Side-chain swaps in a minibinder against a Tistrella DUF3168 protein

The target was a DUF3168 domain-containing protein from Tistrella.

Target sequence: MIAAARAIRDRLRAAAMPPLVSVAGAAELEAVREGTAPESGACYVIPWAEDPRPSQTSGGHRQPIAISVLTAVCIRTYEDGTGEAYLAEAETISAALKGALAGWTPDPADLLPIDYGGTRASQLAGVGTYWLVSMWLTSRQLYA

Starting binder sequence: HKKYEELSPEEKRERERKRAKAIIYIKQLEIDMYKKKTAKAKKEGDWEEYWKELDKLLALQESLKKFIEEFN

All structures and outcomes here were computed, and none was checked by experiment.

Round 1 made the swap p.Asp32Lys in the binder's first helix, and the modelled interface deteriorated. Asp32 had formed a salt bridge with target Arg33, whereas the lysine variant could not be placed reliably. Putting a positive charge beside that arginine was the likely cause. The starting design remained the incumbent.

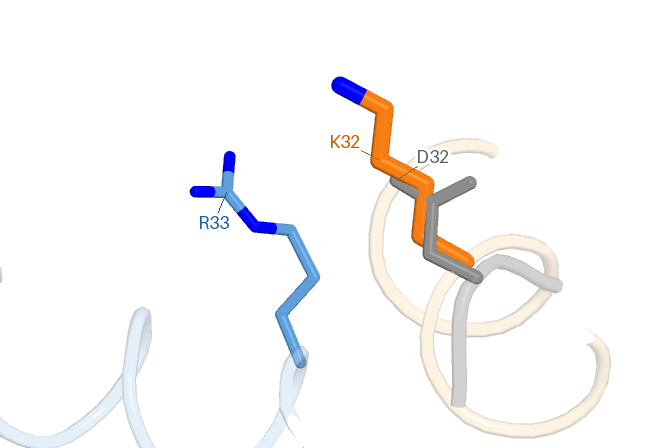
The swap p.Asp32Lys beside target Arg33, with the old side chain gray, the new one orange and the target's residues blue. In every panel, a dashed line is a polar contact in that particular model; only those that persist from model to model count as bonds in the text.

Round 2 tried p.Lys36Ile, which was predicted to be harmless but was not kept. Isoleucine still lay against target Glu34, without the salt bridge that lysine had made. Either that bridge mattered little, or new hydrogen bonds from binder His1 and Tyr25 offset its loss.

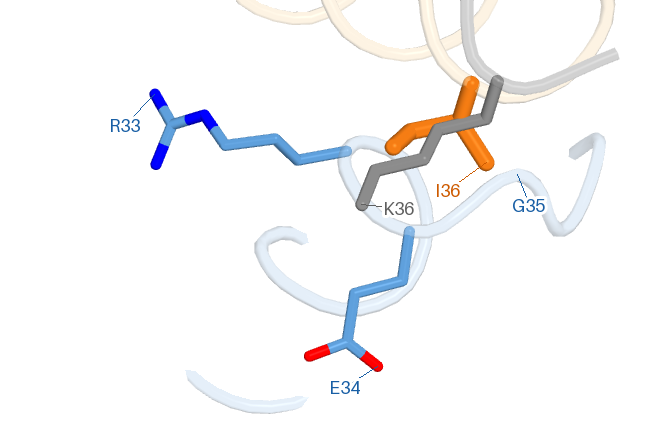
The swap p.Lys36Ile with target Arg33, Glu34 and Gly35.

In round 3, p.Arg19Met came out far ahead in the prediction and became the incumbent. Arginine had lain along target Gly118, Thr119 and Arg120, hydrogen bonding to the backbone of Gly117. Methionine gave up that bond and settled against target Thr119, Arg120 and Ser134, while binder Tyr25 gained a hydrogen bond to target Glu30. A flexible, nonpolar side chain probably suited this strand surface better than a positive charge next to the target's own arginine.

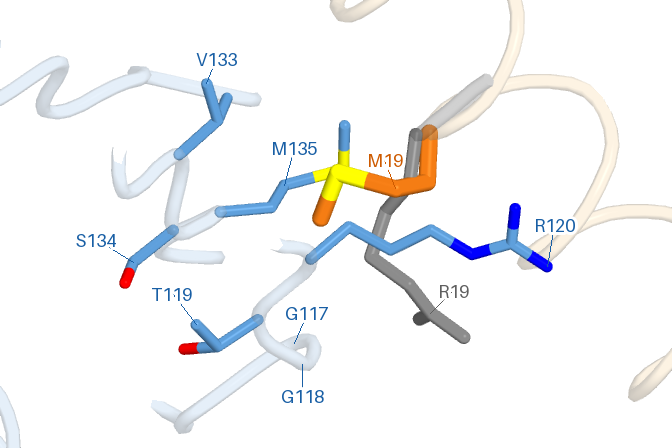
The swap p.Arg19Met with target Gly117 to Arg120 and Val133 to Met135.

Round 4 introduced p.Gln28Glu and left the prediction essentially unchanged, so the incumbent stayed. Glutamine had only grazed target Arg33, and glutamate found no lasting partner. The position seemed too peripheral to make use of the opposite charge nearby.

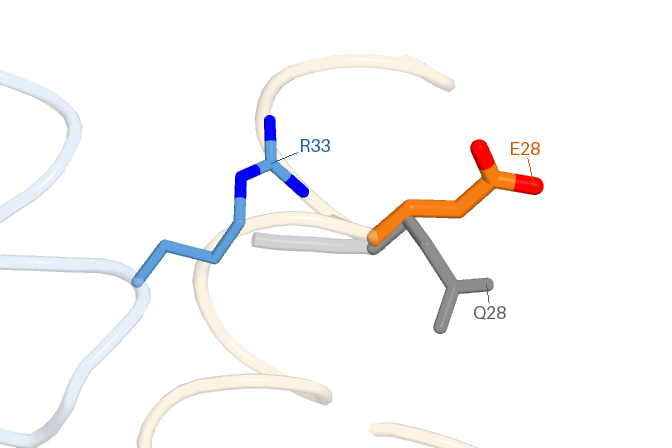
The swap p.Gln28Glu near target Arg33.

Round 5 tested p.Ile26Leu, which underperformed in silico and was dropped. Isoleucine had rested on target Trp131. Leucine reached target Leu29 and Ala72 as well, but binder Ala22 lost its contact with target Leu70. Moving the side chain's branch point may have disturbed how the helix sat, even though the residue itself touched more of the target.

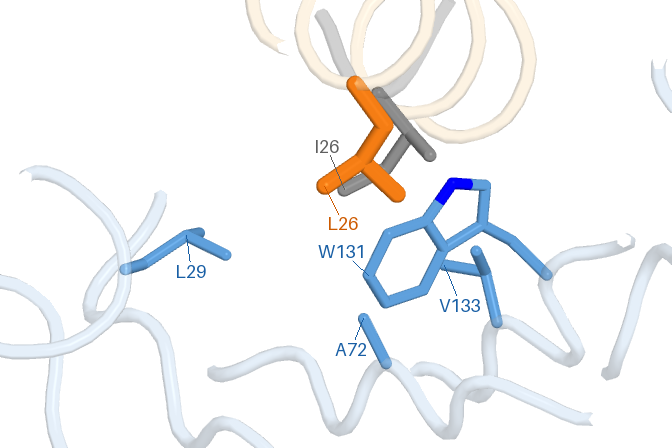
The swap p.Ile26Leu among target Leu29, Ala72, Trp131 and Val133.

Round 6 combined p.Met19Val + p.Asp32Gln, a pair that was expected to hurt and was set aside. Valine kept methionine's contact with target Arg120 but traded Thr119 and Ser134 for Val133 and Met135. Gln32 still touched target Arg33 without the salt bridge, and binder Lys18 lost its bridge to target Asp51. Either the shorter side chain or the missing charge could have been responsible.

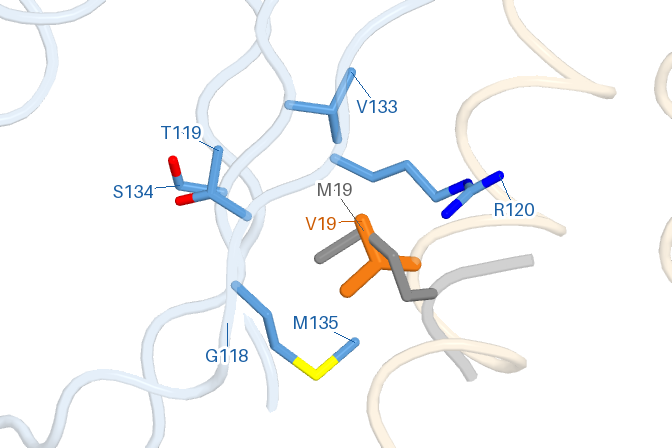
The swap p.Met19Val with target Gly118 to Arg120 and Val133 to Met135.

With p.Leu29Asp in round 7, the modelled interface deteriorated sharply, and the incumbent stood. The binder's leucine had nestled against target Leu29 and Arg33, and the aspartate variant had no dependable binding position. A carboxylate is costly to remove from water, and even a neighbouring arginine apparently could not compensate at this partly nonpolar spot.

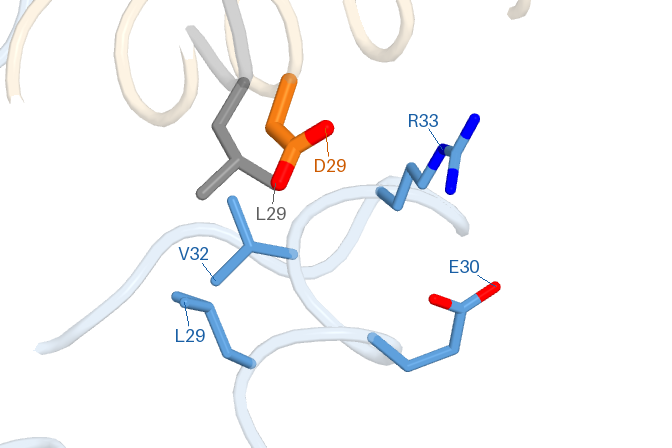
The swap p.Leu29Asp facing target Leu29, Glu30, Val32 and Arg33.

Round 8 placed p.Ser63Tyr on the second helix, made no appreciable difference in silico and was not retained. Tyrosine leaned on target Gln123, which serine had hardly reached. Meanwhile binder Glu30 gained a hydrogen bond to the backbone of target Thr129 and stopped packing against Trp131, so gains and losses may have cancelled.

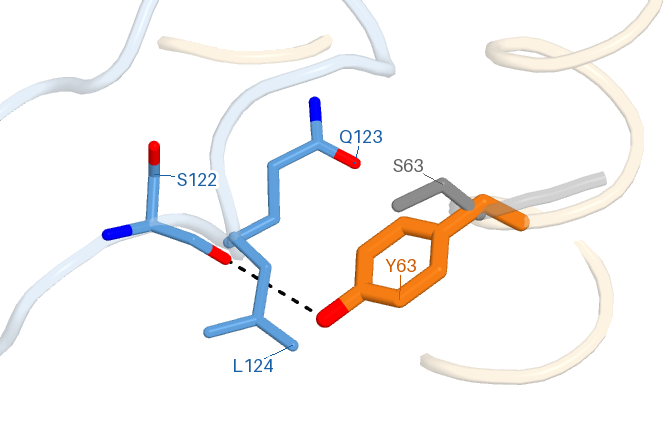
The swap p.Ser63Tyr beside target Ser122, Gln123 and Leu124.

Round 9 brought p.Glu30Tyr, and the modelled interface improved, making this variant the incumbent. Glutamate had both touched and hydrogen bonded to target Trp131. Tyrosine did the same and extended to target Leu124 and Val127, suggesting that this hydrophobic patch preferred a ring to a charge. Binder Lys27 also gained a hydrogen bond to the backbone of target Gln123, although some packing against target Trp48, Leu70 and Val133 was lost.

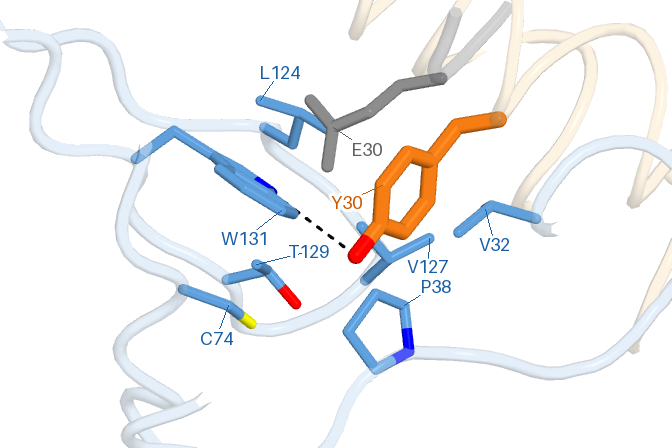
The swap p.Glu30Tyr among target Val32, Leu124, Val127 and Trp131.

In round 10, p.Tyr30Ile finished level in the prediction, so tyrosine stayed. Isoleucine held on to target Leu124 and Trp131 but lacked the hydrogen bond and the reach to Val127. The packing lost in the previous round returned, while other contacts slipped away. Nonpolar coverage, which both residues offered, thus seemed more important here than the hydrogen bond.

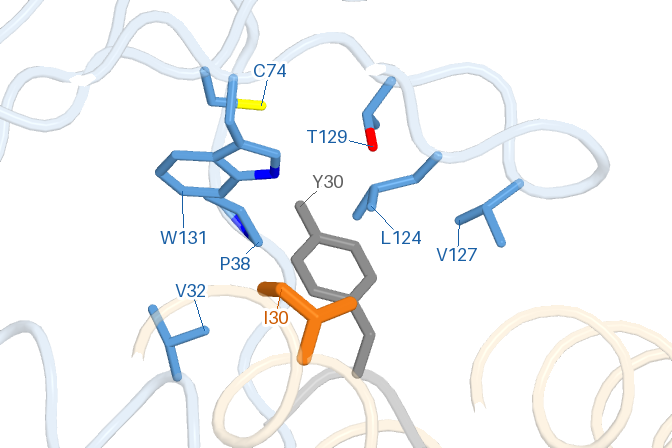
The swap p.Tyr30Ile among target Val32, Leu124, Val127 and Trp131.

Round 11 tried p.Leu60Val, which was predicted to be neutral and was not adopted. Both side chains met target Leu124 and Val127, so this site appeared to tolerate a smaller hydrophobic residue. Binder Tyr30 lost touch with target Val127, while binder Lys37, Ser63 and Phe67 picked up contacts.

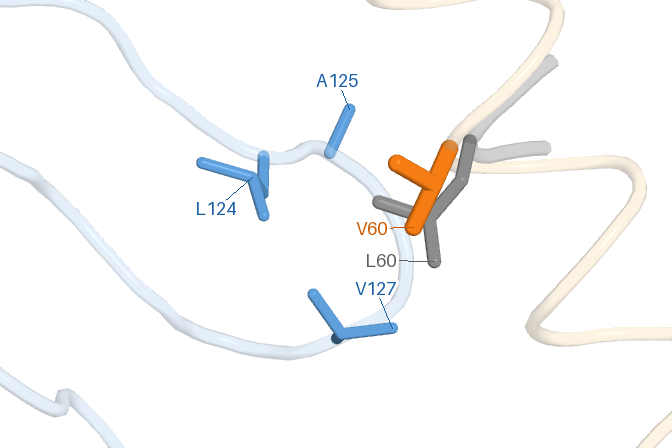
The swap p.Leu60Val with target Leu124, Ala125 and Val127.

Round 12 made the swap p.Lys18Arg, and the modelled interface held steady, leaving the incumbent in place. Arginine reproduced lysine's salt bridge with target Asp51 and its packing against Trp48 and Met135. A backbone hydrogen bond to target Trp48 appeared, but binder Lys2 also came close to the like-charged target Arg53.

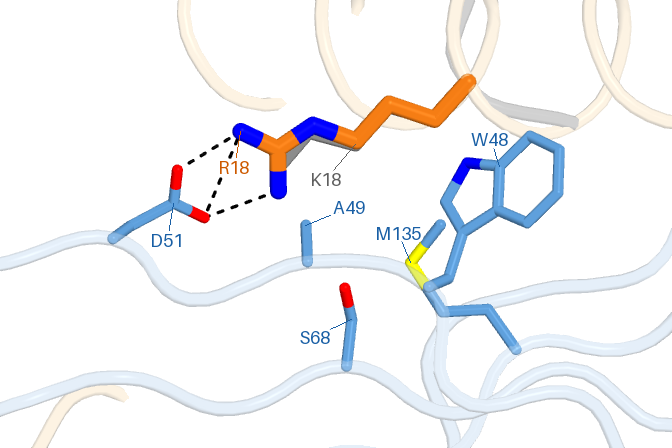
The swap p.Lys18Arg near target Trp48, Asp51 and Met135.

Round 13 paired p.Arg15Val + p.Leu29Val, which together were expected neither to help nor to hurt and were not carried forward. Val15 only brushed target Gly117 and Met135, where arginine had rested. Val29 stayed on target Arg33 and exchanged target Leu29 and Glu30 for Val32. Set beside the aspartate result, this suggested that nonpolar character mattered more than exact size at binder position 29.

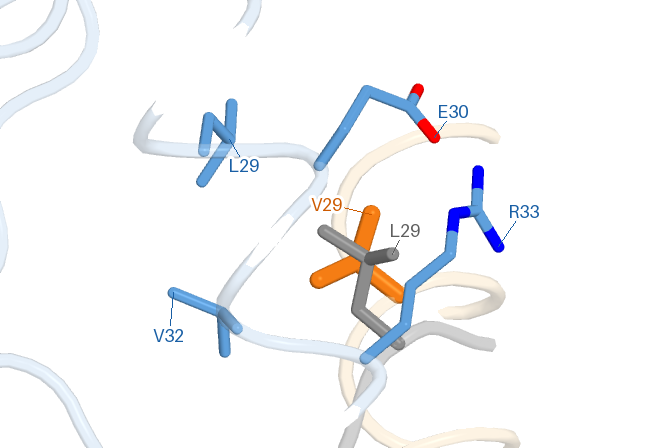
The swap p.Leu29Val facing target Leu29, Glu30, Val32 and Arg33.

In round 14, p.Ile26Met + p.Leu29His fell far behind in the prediction and was discarded. Binder Ile26 had lain against target Trp131, and binder Leu29 against target Leu29, Glu30 and Arg33. The variant yielded no trustworthy complex to inspect. Earlier rounds had hinted at sensitivity to shape at position 26 and to polarity at 29, so either swap could have contributed.

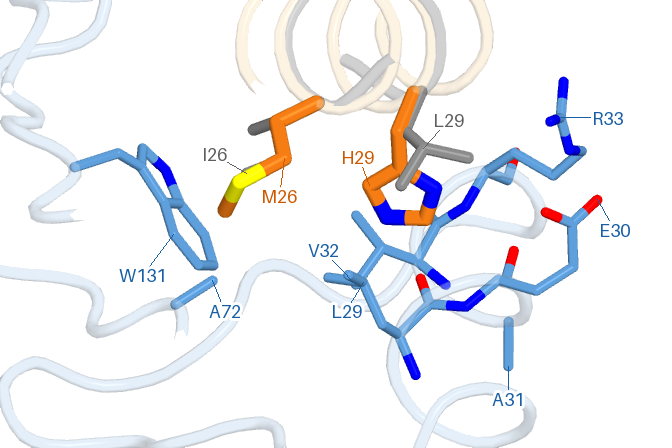
The swaps p.Ile26Met + p.Leu29His laid onto the earlier design's pose, with target Leu29 to Arg33, Ala72 and Trp131.

Round 15 combined p.Ala22Leu + p.Phe71Glu, which outperformed the incumbent in silico and replaced it. Alanine had touched only target Trp48, whereas leucine also reached Leu70 and Val133. On the second helix, phenylalanine had scarcely met target Arg120, and glutamate formed a salt bridge with it. Binder Glu16 and Lys21 gained contacts too. Filling a hydrophobic hollow and pairing a charge were both plausible benefits, but neither swap was tested alone.

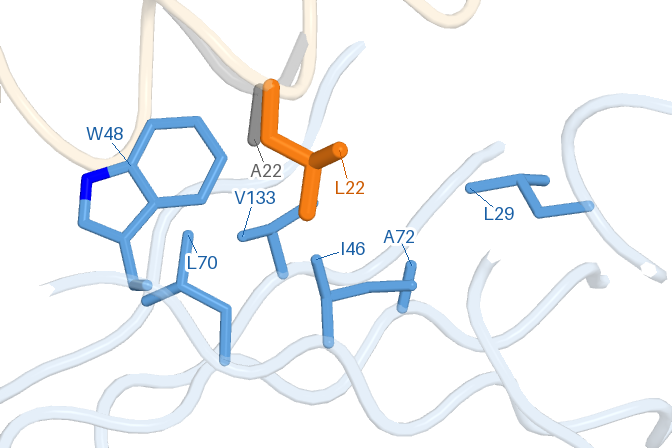
The swap p.Ala22Leu among target Ile46, Trp48, Leu70 and Val133.

Round 16 tested p.Ala59Trp, which roughly tied in the prediction and was not kept. Tryptophan spread over target Leu124, Ala125 and Gly126, a loop that alanine had only skimmed, while binder Lys27 lost its hydrogen bond to target Gln123. Extra bulk on this loop appeared to bring no net benefit.

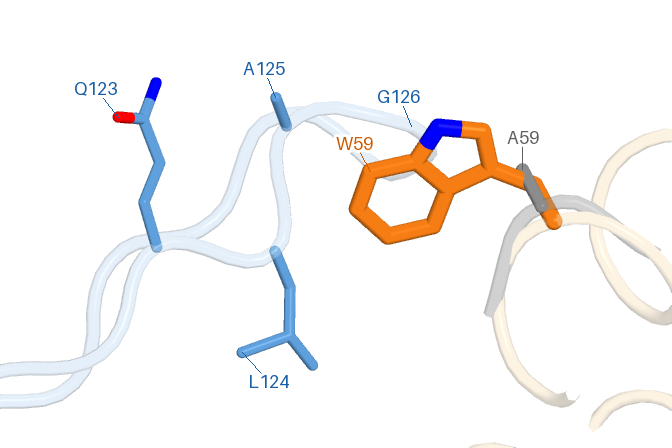
The swap p.Ala59Trp beside target Gln123 to Gly126.

Round 17 introduced p.Arg15Asp + p.Leu22Lys, which was predicted to be very harmful and was rejected. Arg15 had lain on target Gly117 and Met135, and Leu22 on target Trp48, Leu70 and Val133, but the variant's placement was uncertain. Burying lysine's charge among those nonpolar residues was a likely problem, though the charge reversal at position 15 may have shared the blame.

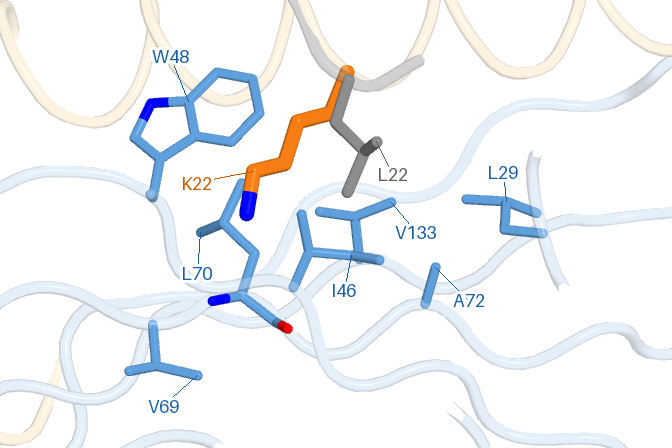
The swap p.Leu22Lys laid onto the earlier design's pose, with target Ile46, Trp48, Leu70 and Val133.

With p.Lys18Glu + p.Ser63Asp in round 18, the modelled interface improved, and both swaps entered the incumbent. Glu18 hydrogen bonded to target Trp48, replacing lysine's salt bridge with target Asp51 and its contact with Met135. Asp63 rested on target Ala125, which serine had only just reached. These contacts did not clearly explain the gain, and neither swap could be credited separately.

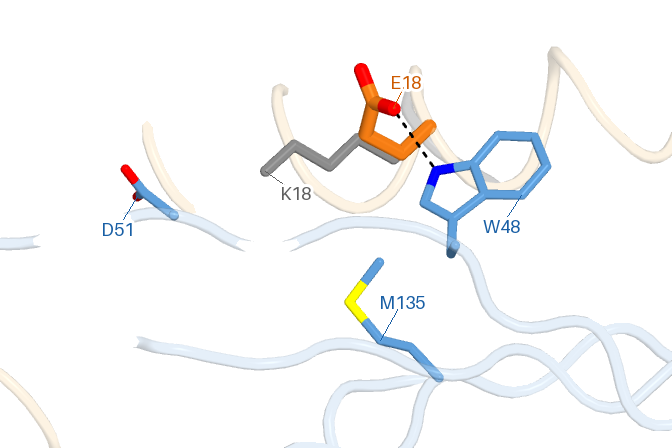
The swap p.Lys18Glu near target Trp48, Asp51 and Met135.

The best design overall carried p.Lys18Glu + p.Arg19Met + p.Ala22Leu + p.Glu30Tyr + p.Ser63Asp + p.Phe71Glu. It came out far ahead of the start in the prediction, with a confidently modelled interface.

Final binder sequence: HKKYEELSPEEKREREREMAKLIIYIKQLYIDMYKKKTAKAKKEGDWEEYWKELDKLLALQEDLKKFIEEEN

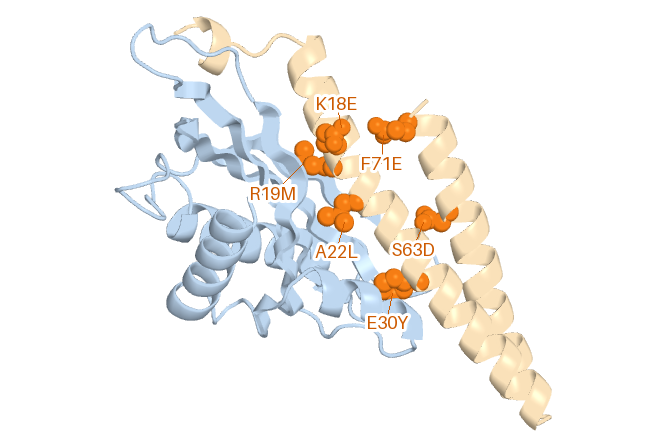
The whole final complex, with the target pale blue, the binder pale orange and the side chains that differ from the start as orange spheres.

Against this target, the predictions favored a largely nonpolar face on the binder's first helix. They preferred methionine at position 19 on the target strands around Thr119 and Ser134, and isoleucine at 26 against target Trp131. Position 30 did best with tyrosine or isoleucine against target Leu124 and Trp131, and position 29 with an aliphatic residue beside target Arg33. Leucine at 22, reaching target Trp48, Leu70 and Val133, was favored as part of a pair.

Around that face, the favored design set acidic side chains opposite the target's arginines, with binder Asp32 at Arg33 and binder Glu71 at Arg120. The support for binder Glu71, Glu18 and Asp63 came only from paired swaps, and the salt bridges from binder positions 18 and 36 appeared dispensable. The predictions argued against charges within the nonpolar face, a positive residue at 32 and even a modest change of shape at 26, and they gave no reward for large aromatic residues at 59 or 63.